# Nanobody mutations at the surface of a *Dreissena polymorpha* RING-type protein

The surface covered by the nanobody consisted mostly of loops, with neighbouring helical segments, on a RING-type domain-containing protein from *Dreissena polymorpha*. All structures and binding outcomes described here were computed, not measured.

Target sequence: MEKKTHLLDILDANAPQQTIEDIMRENEEMKQRLMCTVCLDKFRCIVFLPCRHLLACEQCGLPVNTCMRCNTMVKEHMKVIRAVSN

Starting nanobody: QVQLQESGGGLVQAGGSLRLSCAASGSFSSIYVMGWYRQAPGKQRELVAHSASDGGTKYADSVKGRFTISRDNAKNTVYLQMNSLKPEDTAVYYCNAKVLSLGGRVEEYWGQGTQVTVSS

This is the structural model for those sequences.
Amino acid sequence: MEKKTHLLDILDANAPQQTIEDIMRENEEMKQRLMCTVCLDKFRCIVFLPCRHLLACEQCGLPVNTCMRCNTMVKEHMKVIRAVSN
Amino acid sequence: QVQLQESGGGLVQAGGSLRLSCAASGSFSSIYVMGWYRQAPGKQRELVAHSASDGGTKYADSVKGRFTISRDNAKNTVYLQMNSLKPEDTAVYYCNAKVLSLGGRVEEYWGQGTQVTVSS
């Protein structure tokens, strides 16, 4: 039984073209949700408290004092480590 | 309260080169990212290249190897050197910046756009 989940399943050459495009789009959407909304280059790792939004990497998030999603004042920055899944 | 001043667009023959410039001015604590997007008639605006303050760069696949983004942090200015231009590079090019405001908010600004036209 397989024990790993692949994040990207584009190696299925027998899939219909539209199904392959759907998989690639879904993977890109998942990747975008993981990436810092500011630099678009590093993973999100800073939770703004008390609103609990995870939106930014450490470099971009630590100087922020107003959440860019909900405009709540940031009273605390919590660095988190994301669990990775395939 | 940030203004982006673009320059350098124009008409050029295929195979030619142009250099775009964009200077940021106004009130901000720091600039996270400056970069370039483009929009051709009837198409969606797409990222061309961006440069982060830590030196990281990102390019669209269609321009890799032909375009080079660079940044002068002292002047808050970003440049796009466009070489080996093709007719499909024809578009309005927009400067974009994401900044940390003096109030600690992330804000995004756009330039007015500069036309680049590549003739065959």

Numbering ran sequentially along each chain, without an antibody scheme. The binder's CDR1 met target Val38, Cys39 and Cys60, and CDR2 met Leu40 and Lys42. CDR3 reached Thr37, Val38 and the loop spanning Pro63 to Met68. Each candidate was compared with the parent sequence, meaning the best design up to that point. All mutations were in the binder.

## 1. L100I

L100I in CDR3 caused a large predicted loss. Leu100 had rested against target Pro63, whereas the mutant could not be placed reliably on the target. Isoleucine branches closer to the backbone, which may have fitted poorly in this version of the loop.

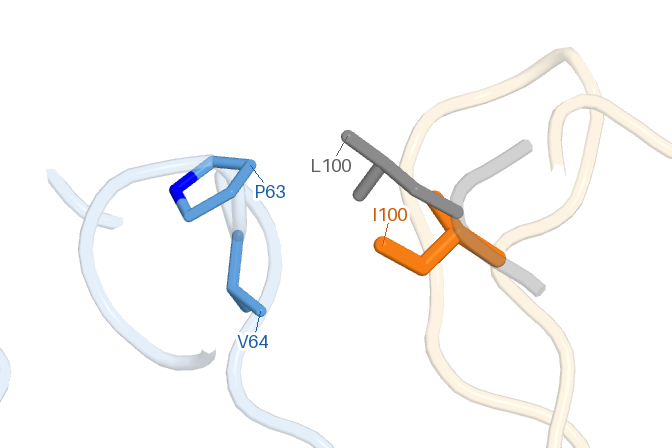
L100I beside target Pro63 and Val64, with the old side chain in gray, the new one in orange and target residues in blue. Each close-up shows one of several predicted models, with close polar atoms joined by dashes; the discussion ignores those that don't recur across predictions.

## 2. Y32L

With Y32L in CDR1, predicted affinity fell sharply. Tyr32 had packed against target Val38 and Cys60 and hydrogen-bonded to the Cys60 backbone. Leucine offered less reach and no polar group, and no dependable binding mode emerged.

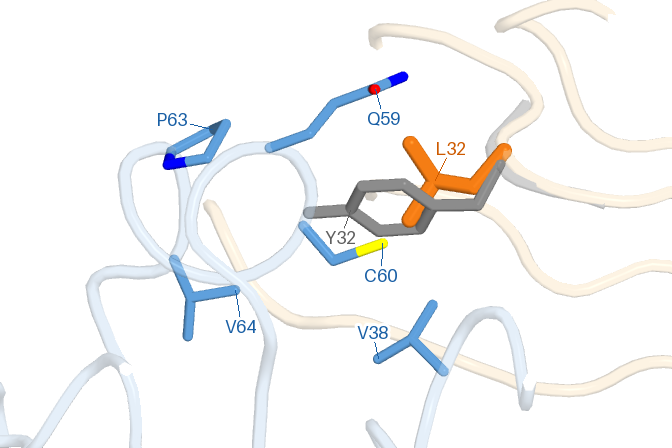
Y32L laid onto the earlier design's pose, near target Val38, Gln59 and Cys60.

## 3. Y32F

The modelled interface deteriorated greatly with Y32F, and the binder's position became uncertain. Phenylalanine kept the ring but lacked the hydroxyl, the likely partner of the target's Cys60 backbone. Aromatic packing alone was apparently insufficient.

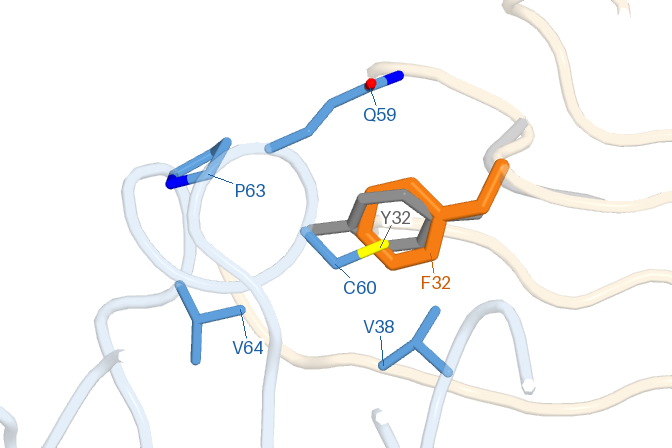
Y32F superimposed on the earlier design's pose, with target Val38, Cys60 and Pro63.

## 4. V33I

V33I in CDR1 gave a predicted loss. Val33 had lain against target Cys39, and the extra carbon of isoleucine may have crowded that contact, although the predicted complex was too uncertain to show this.

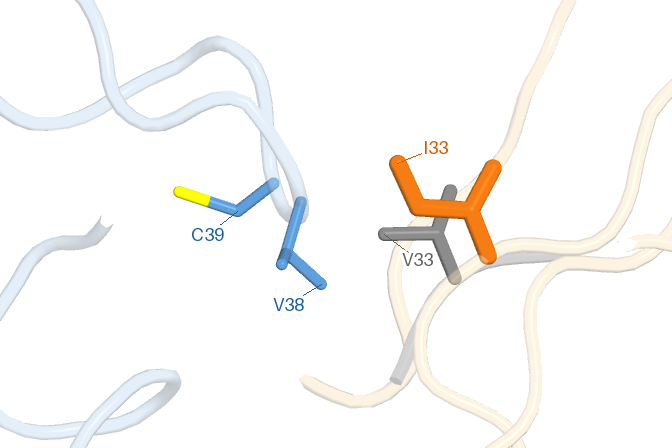
V33I next to target Val38 and Cys39.

## 5. Y32H

Predicted affinity fell with Y32H. Histidine retained a ring and could form hydrogen bonds, but was perhaps too short to reproduce tyrosine's bond to the target's Cys60 backbone. Its own contacts could not be assigned reliably.

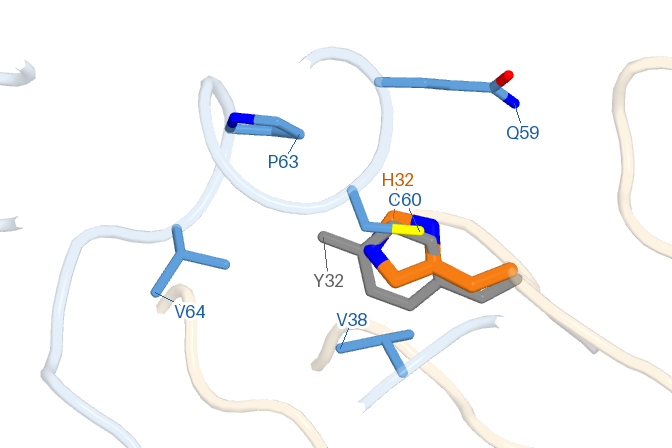
Y32H among target Val38, Gln59 and Cys60.

## 6. G103P

G103P in CDR3 produced a large predicted loss. Gly103 had only grazed target Asn65, but its neighbour Gly104 formed a main-chain hydrogen bond with that residue. Proline restricts backbone angles and may have distorted this turn. No convincing arrangement of the complex remained.

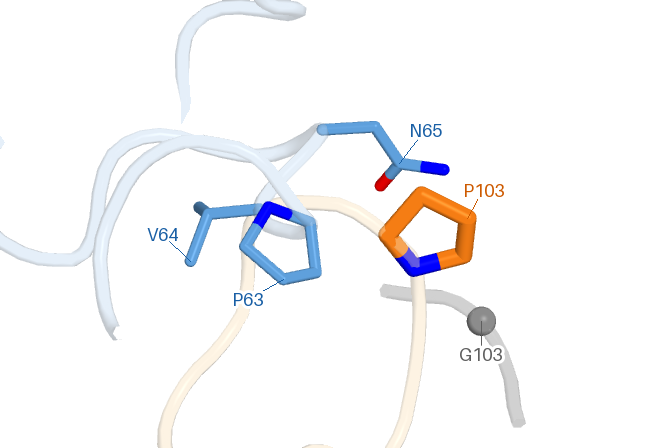
G103P placed on the earlier design's pose, beside target Pro63, Val64 and Asn65.

## 7. Y32W + G103Q

Under Y32W + G103Q, the modelled interface deteriorated severely, leaving the binding mode unresolved. Tryptophan added bulk at target Val38 and Cys60, while glutamine replaced a flexible glycine near target Asn65. Either mutation, or both, could have been responsible.

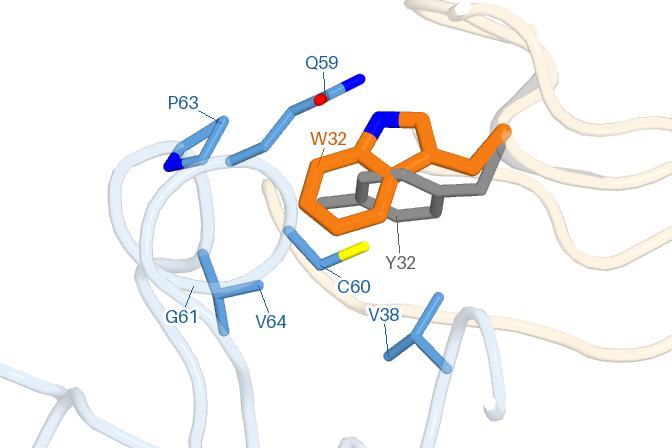
Y32W overlaid on the earlier design's pose, near target Val38, Cys60 and Gly61.

## 8. L100M

L100M lowered predicted affinity substantially. Methionine remained hydrophobic, but its unbranched, flexible chain may have held target Pro63 less firmly than leucine had. The model did not settle on a trustworthy orientation.

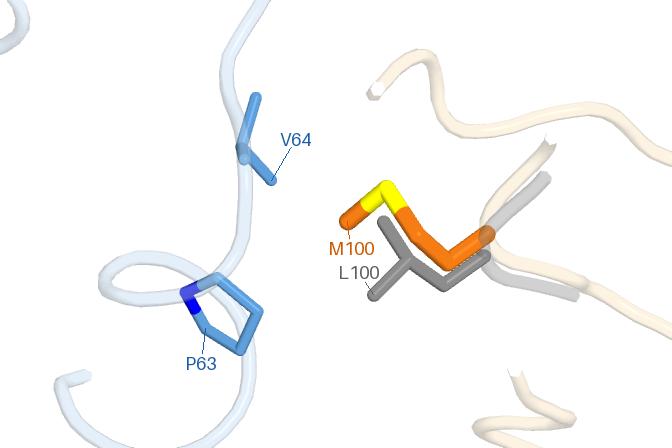
L100M facing target Pro63 and Val64.

## 9. V106I

A large predicted loss followed V106I in CDR3. Val106 had packed against target Val38 and Met68, linking two stretches of the surface. That space may have had no room for another carbon, though the mutant's placement was too doubtful to confirm a clash.

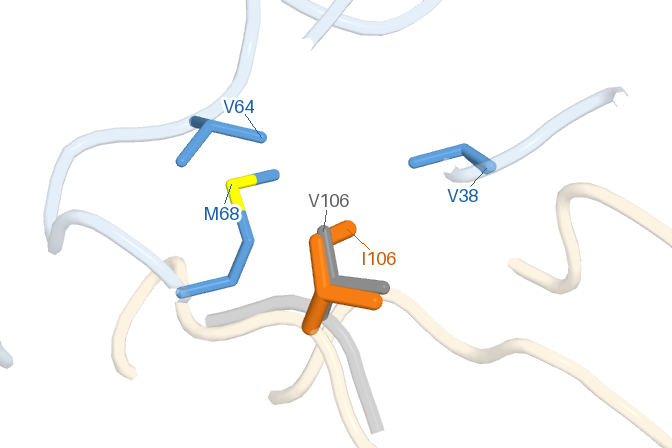
V106I with target Val38, Val64 and Met68.

## 10. D54S + G104S

The modelled interface improved with D54S + G104S. In CDR2, Asp54 had formed a salt bridge with target Lys42, whereas Ser54 hydrogen-bonded to target Asp41. A neutral hydroxyl plausibly suited this acidic neighbour better than a carboxylate did.

In CDR3, Ser104 preserved glycine's main-chain hydrogen bond with target Asn65 and added packing against it. The contributions of the two serines were not separated, and both were carried into the new parent sequence.

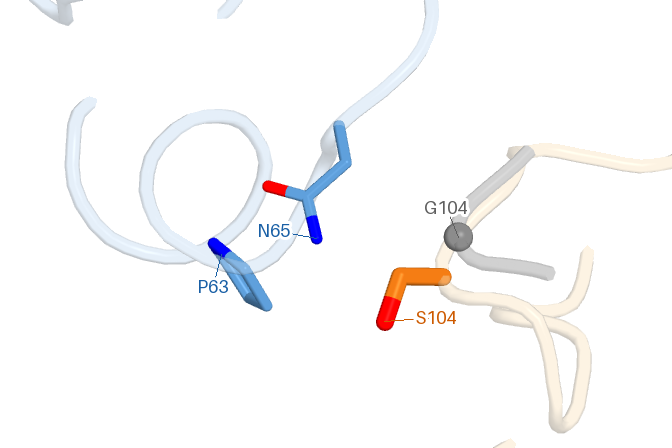
G104S alongside target Pro63 and Asn65.

## 11. K98T + L100M

K98T + L100M, both in CDR3, caused a steep fall in predicted affinity, with no reliable placement of the binder. Lys98 had hydrogen-bonded to the target's Thr37 backbone and packed against Val38, probably beyond threonine's reach. However, L100M at target Pro63 had already been unfavourable alone in the starting design, so the loss could not be assigned to K98T.

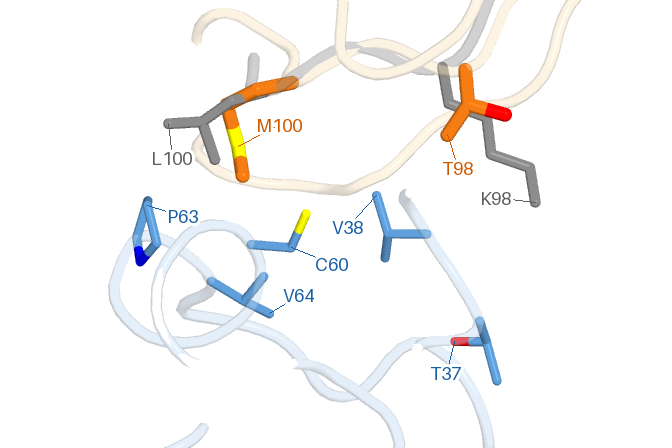
K98T + L100M near target Thr37, Val38 and Pro63.

## 12. K58S

K58S in CDR2 resulted in a predicted loss. Neither lysine nor serine touched the target consistently at this stage, so the contacts did not explain the result.

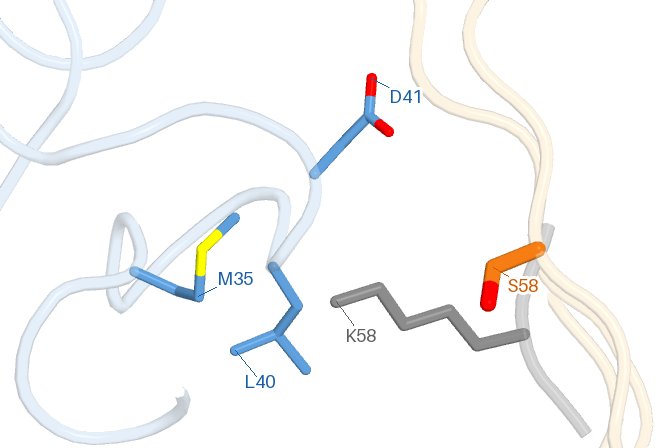
K58S shown with target Met35, Leu40 and Asp41.

## 13. S104V

With S104V, the modelled interface deteriorated markedly. Ser104 had packed against target Asn65 and bonded to it through the main chain, while the valine variant had no well-defined binding mode. Since glycine and serine were both accommodated, valine's branched bulk may have hindered this close backbone approach.

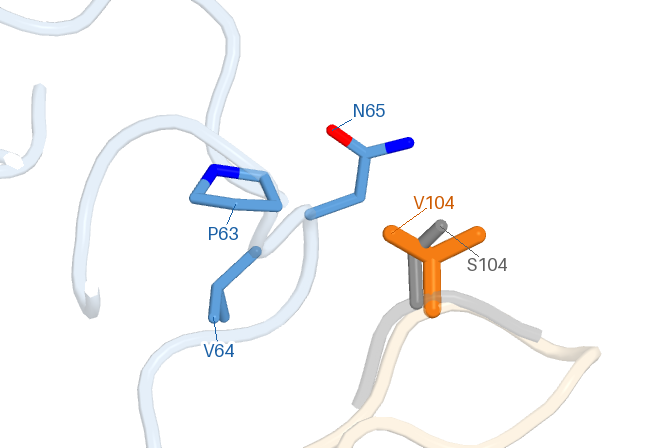
S104V beside target Pro63, Val64 and Asn65.

## 14. Y32H

Y32H, now in the parent sequence carrying both serines, again lowered predicted affinity. His32 still packed against target Val38 and Cys60, but the hydrogen bond to the Cys60 backbone disappeared. A new bond from binder Ser53 to target Gln59 apparently did not compensate.

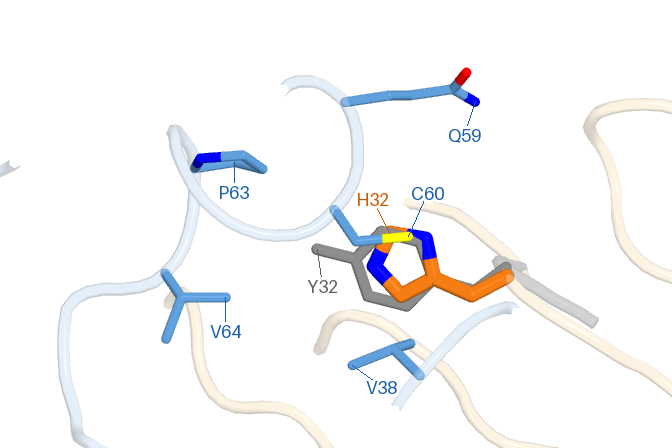
Y32H near target Val38, Cys60 and Pro63.

## 15. Y32Q

Y32Q brought a large predicted loss. Gln32 kept the contact with target Val38 but lost both the packing and the hydrogen bond at Cys60. Polarity alone seemed inadequate without a side chain that covered both residues.

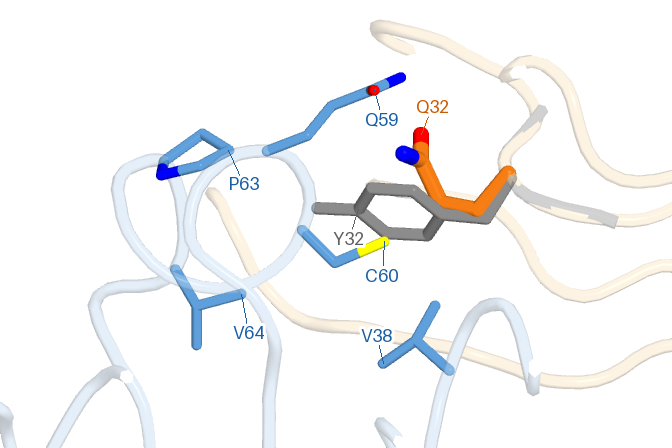
Y32Q with target Val38, Gln59 and Cys60.

## 16. Y32R

Predicted affinity rose with Y32R. Arg32 packed against target Val38 and Cys60, and binder Val33 and Ala52 picked up contacts with target Cys39. Tyrosine's hydrogen bond to the Cys60 backbone was absent, so it was not indispensable. Arginine's long chain and flat, charged tip may have preserved coverage while letting nearby residues settle closer. Y32R joined the parent sequence.

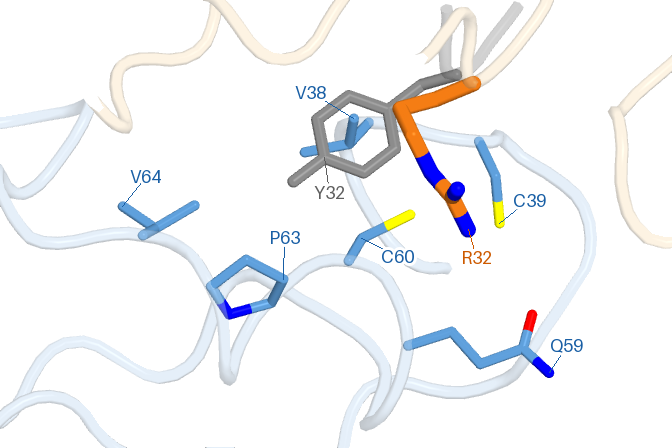
Y32R surrounded by target Val38, Cys39, Gln59 and Cys60.

## 17. L100I

L100I, made in the parent sequence containing Arg32, Ser54 and Ser104, gave a predicted gain and was retained. Like leucine, Ile100 packed against target Pro63. Elsewhere, binder Arg32 gained a hydrogen bond to target Gln59, and binder Arg105 lost one to target Asn71. The same mutation had caused a large predicted loss in the starting design, suggesting that the intervening mutations had changed how isoleucine fitted.

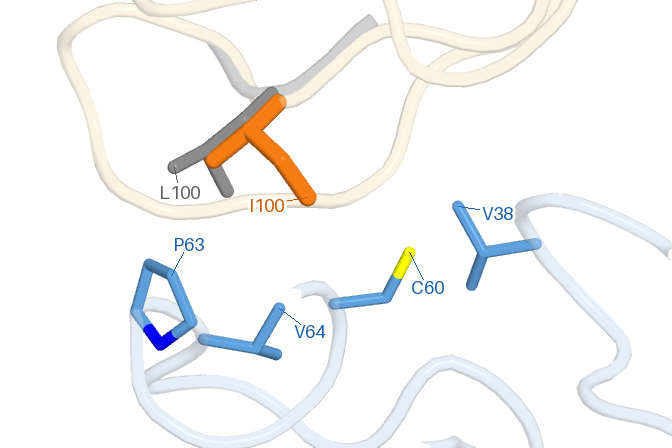
L100I near target Val38, Cys60, Pro63 and Val64.

## Final design

The best design overall carried Y32R + D54S + L100I + G104S. Its interface was predicted with confidence and represented a large predicted gain over the start.

Final nanobody: QVQLQESGGGLVQAGGSLRLSCAASGSFSSIRVMGWYRQAPGKQRELVAHSASSGGTKYADSVKGRFTISRDNAKNTVYLQMNSLKPEDTAVYYCNAKVISLGSRVEEYWGQGTQVTVSS

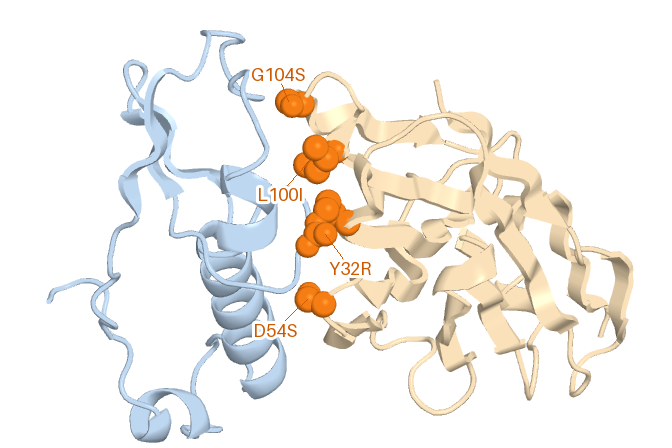
The whole final complex, with the target in pale blue, the binder in pale orange and side chains differing from the start as orange spheres.

## What the predictions favoured on this target

Target Val38 was central to the modelled interface, contacted by binder Arg32, Lys98 and Val106. At binder position 32, the predictions favoured a long side chain with a polar tip. Arginine, which finally covered target Val38, Cys39 and Cys60 and bonded to Gln59, did best, followed by tyrosine. Leucine, phenylalanine, histidine and glutamine were disfavoured, as was tryptophan when paired with G103Q.

The hydrophobic contacts appeared sensitive to size and shape. Valine was preferred over isoleucine at binder position 33, against target Cys39, and at 106, against Val38 and Met68. Target Pro63 suited a branched aliphatic residue at binder position 100, with isoleucine favoured only in the later background and methionine disfavoured.

Polar contacts surrounded this core. Binder Ser54 and the Gly56 backbone bonded to target Asp41, and Lys98 reached the target's Thr37 backbone. Binder Lys58, where serine had been unfavourable, formed a salt bridge with target Glu28 in the final model. Along target Pro63 to Asn65, the predictions favoured glycine at binder position 103 and a small residue at 104, where serine bonded to the backbone of both Pro63 and Asn65. Proline at 103 and valine at 104 were the substitutions to avoid in that turn.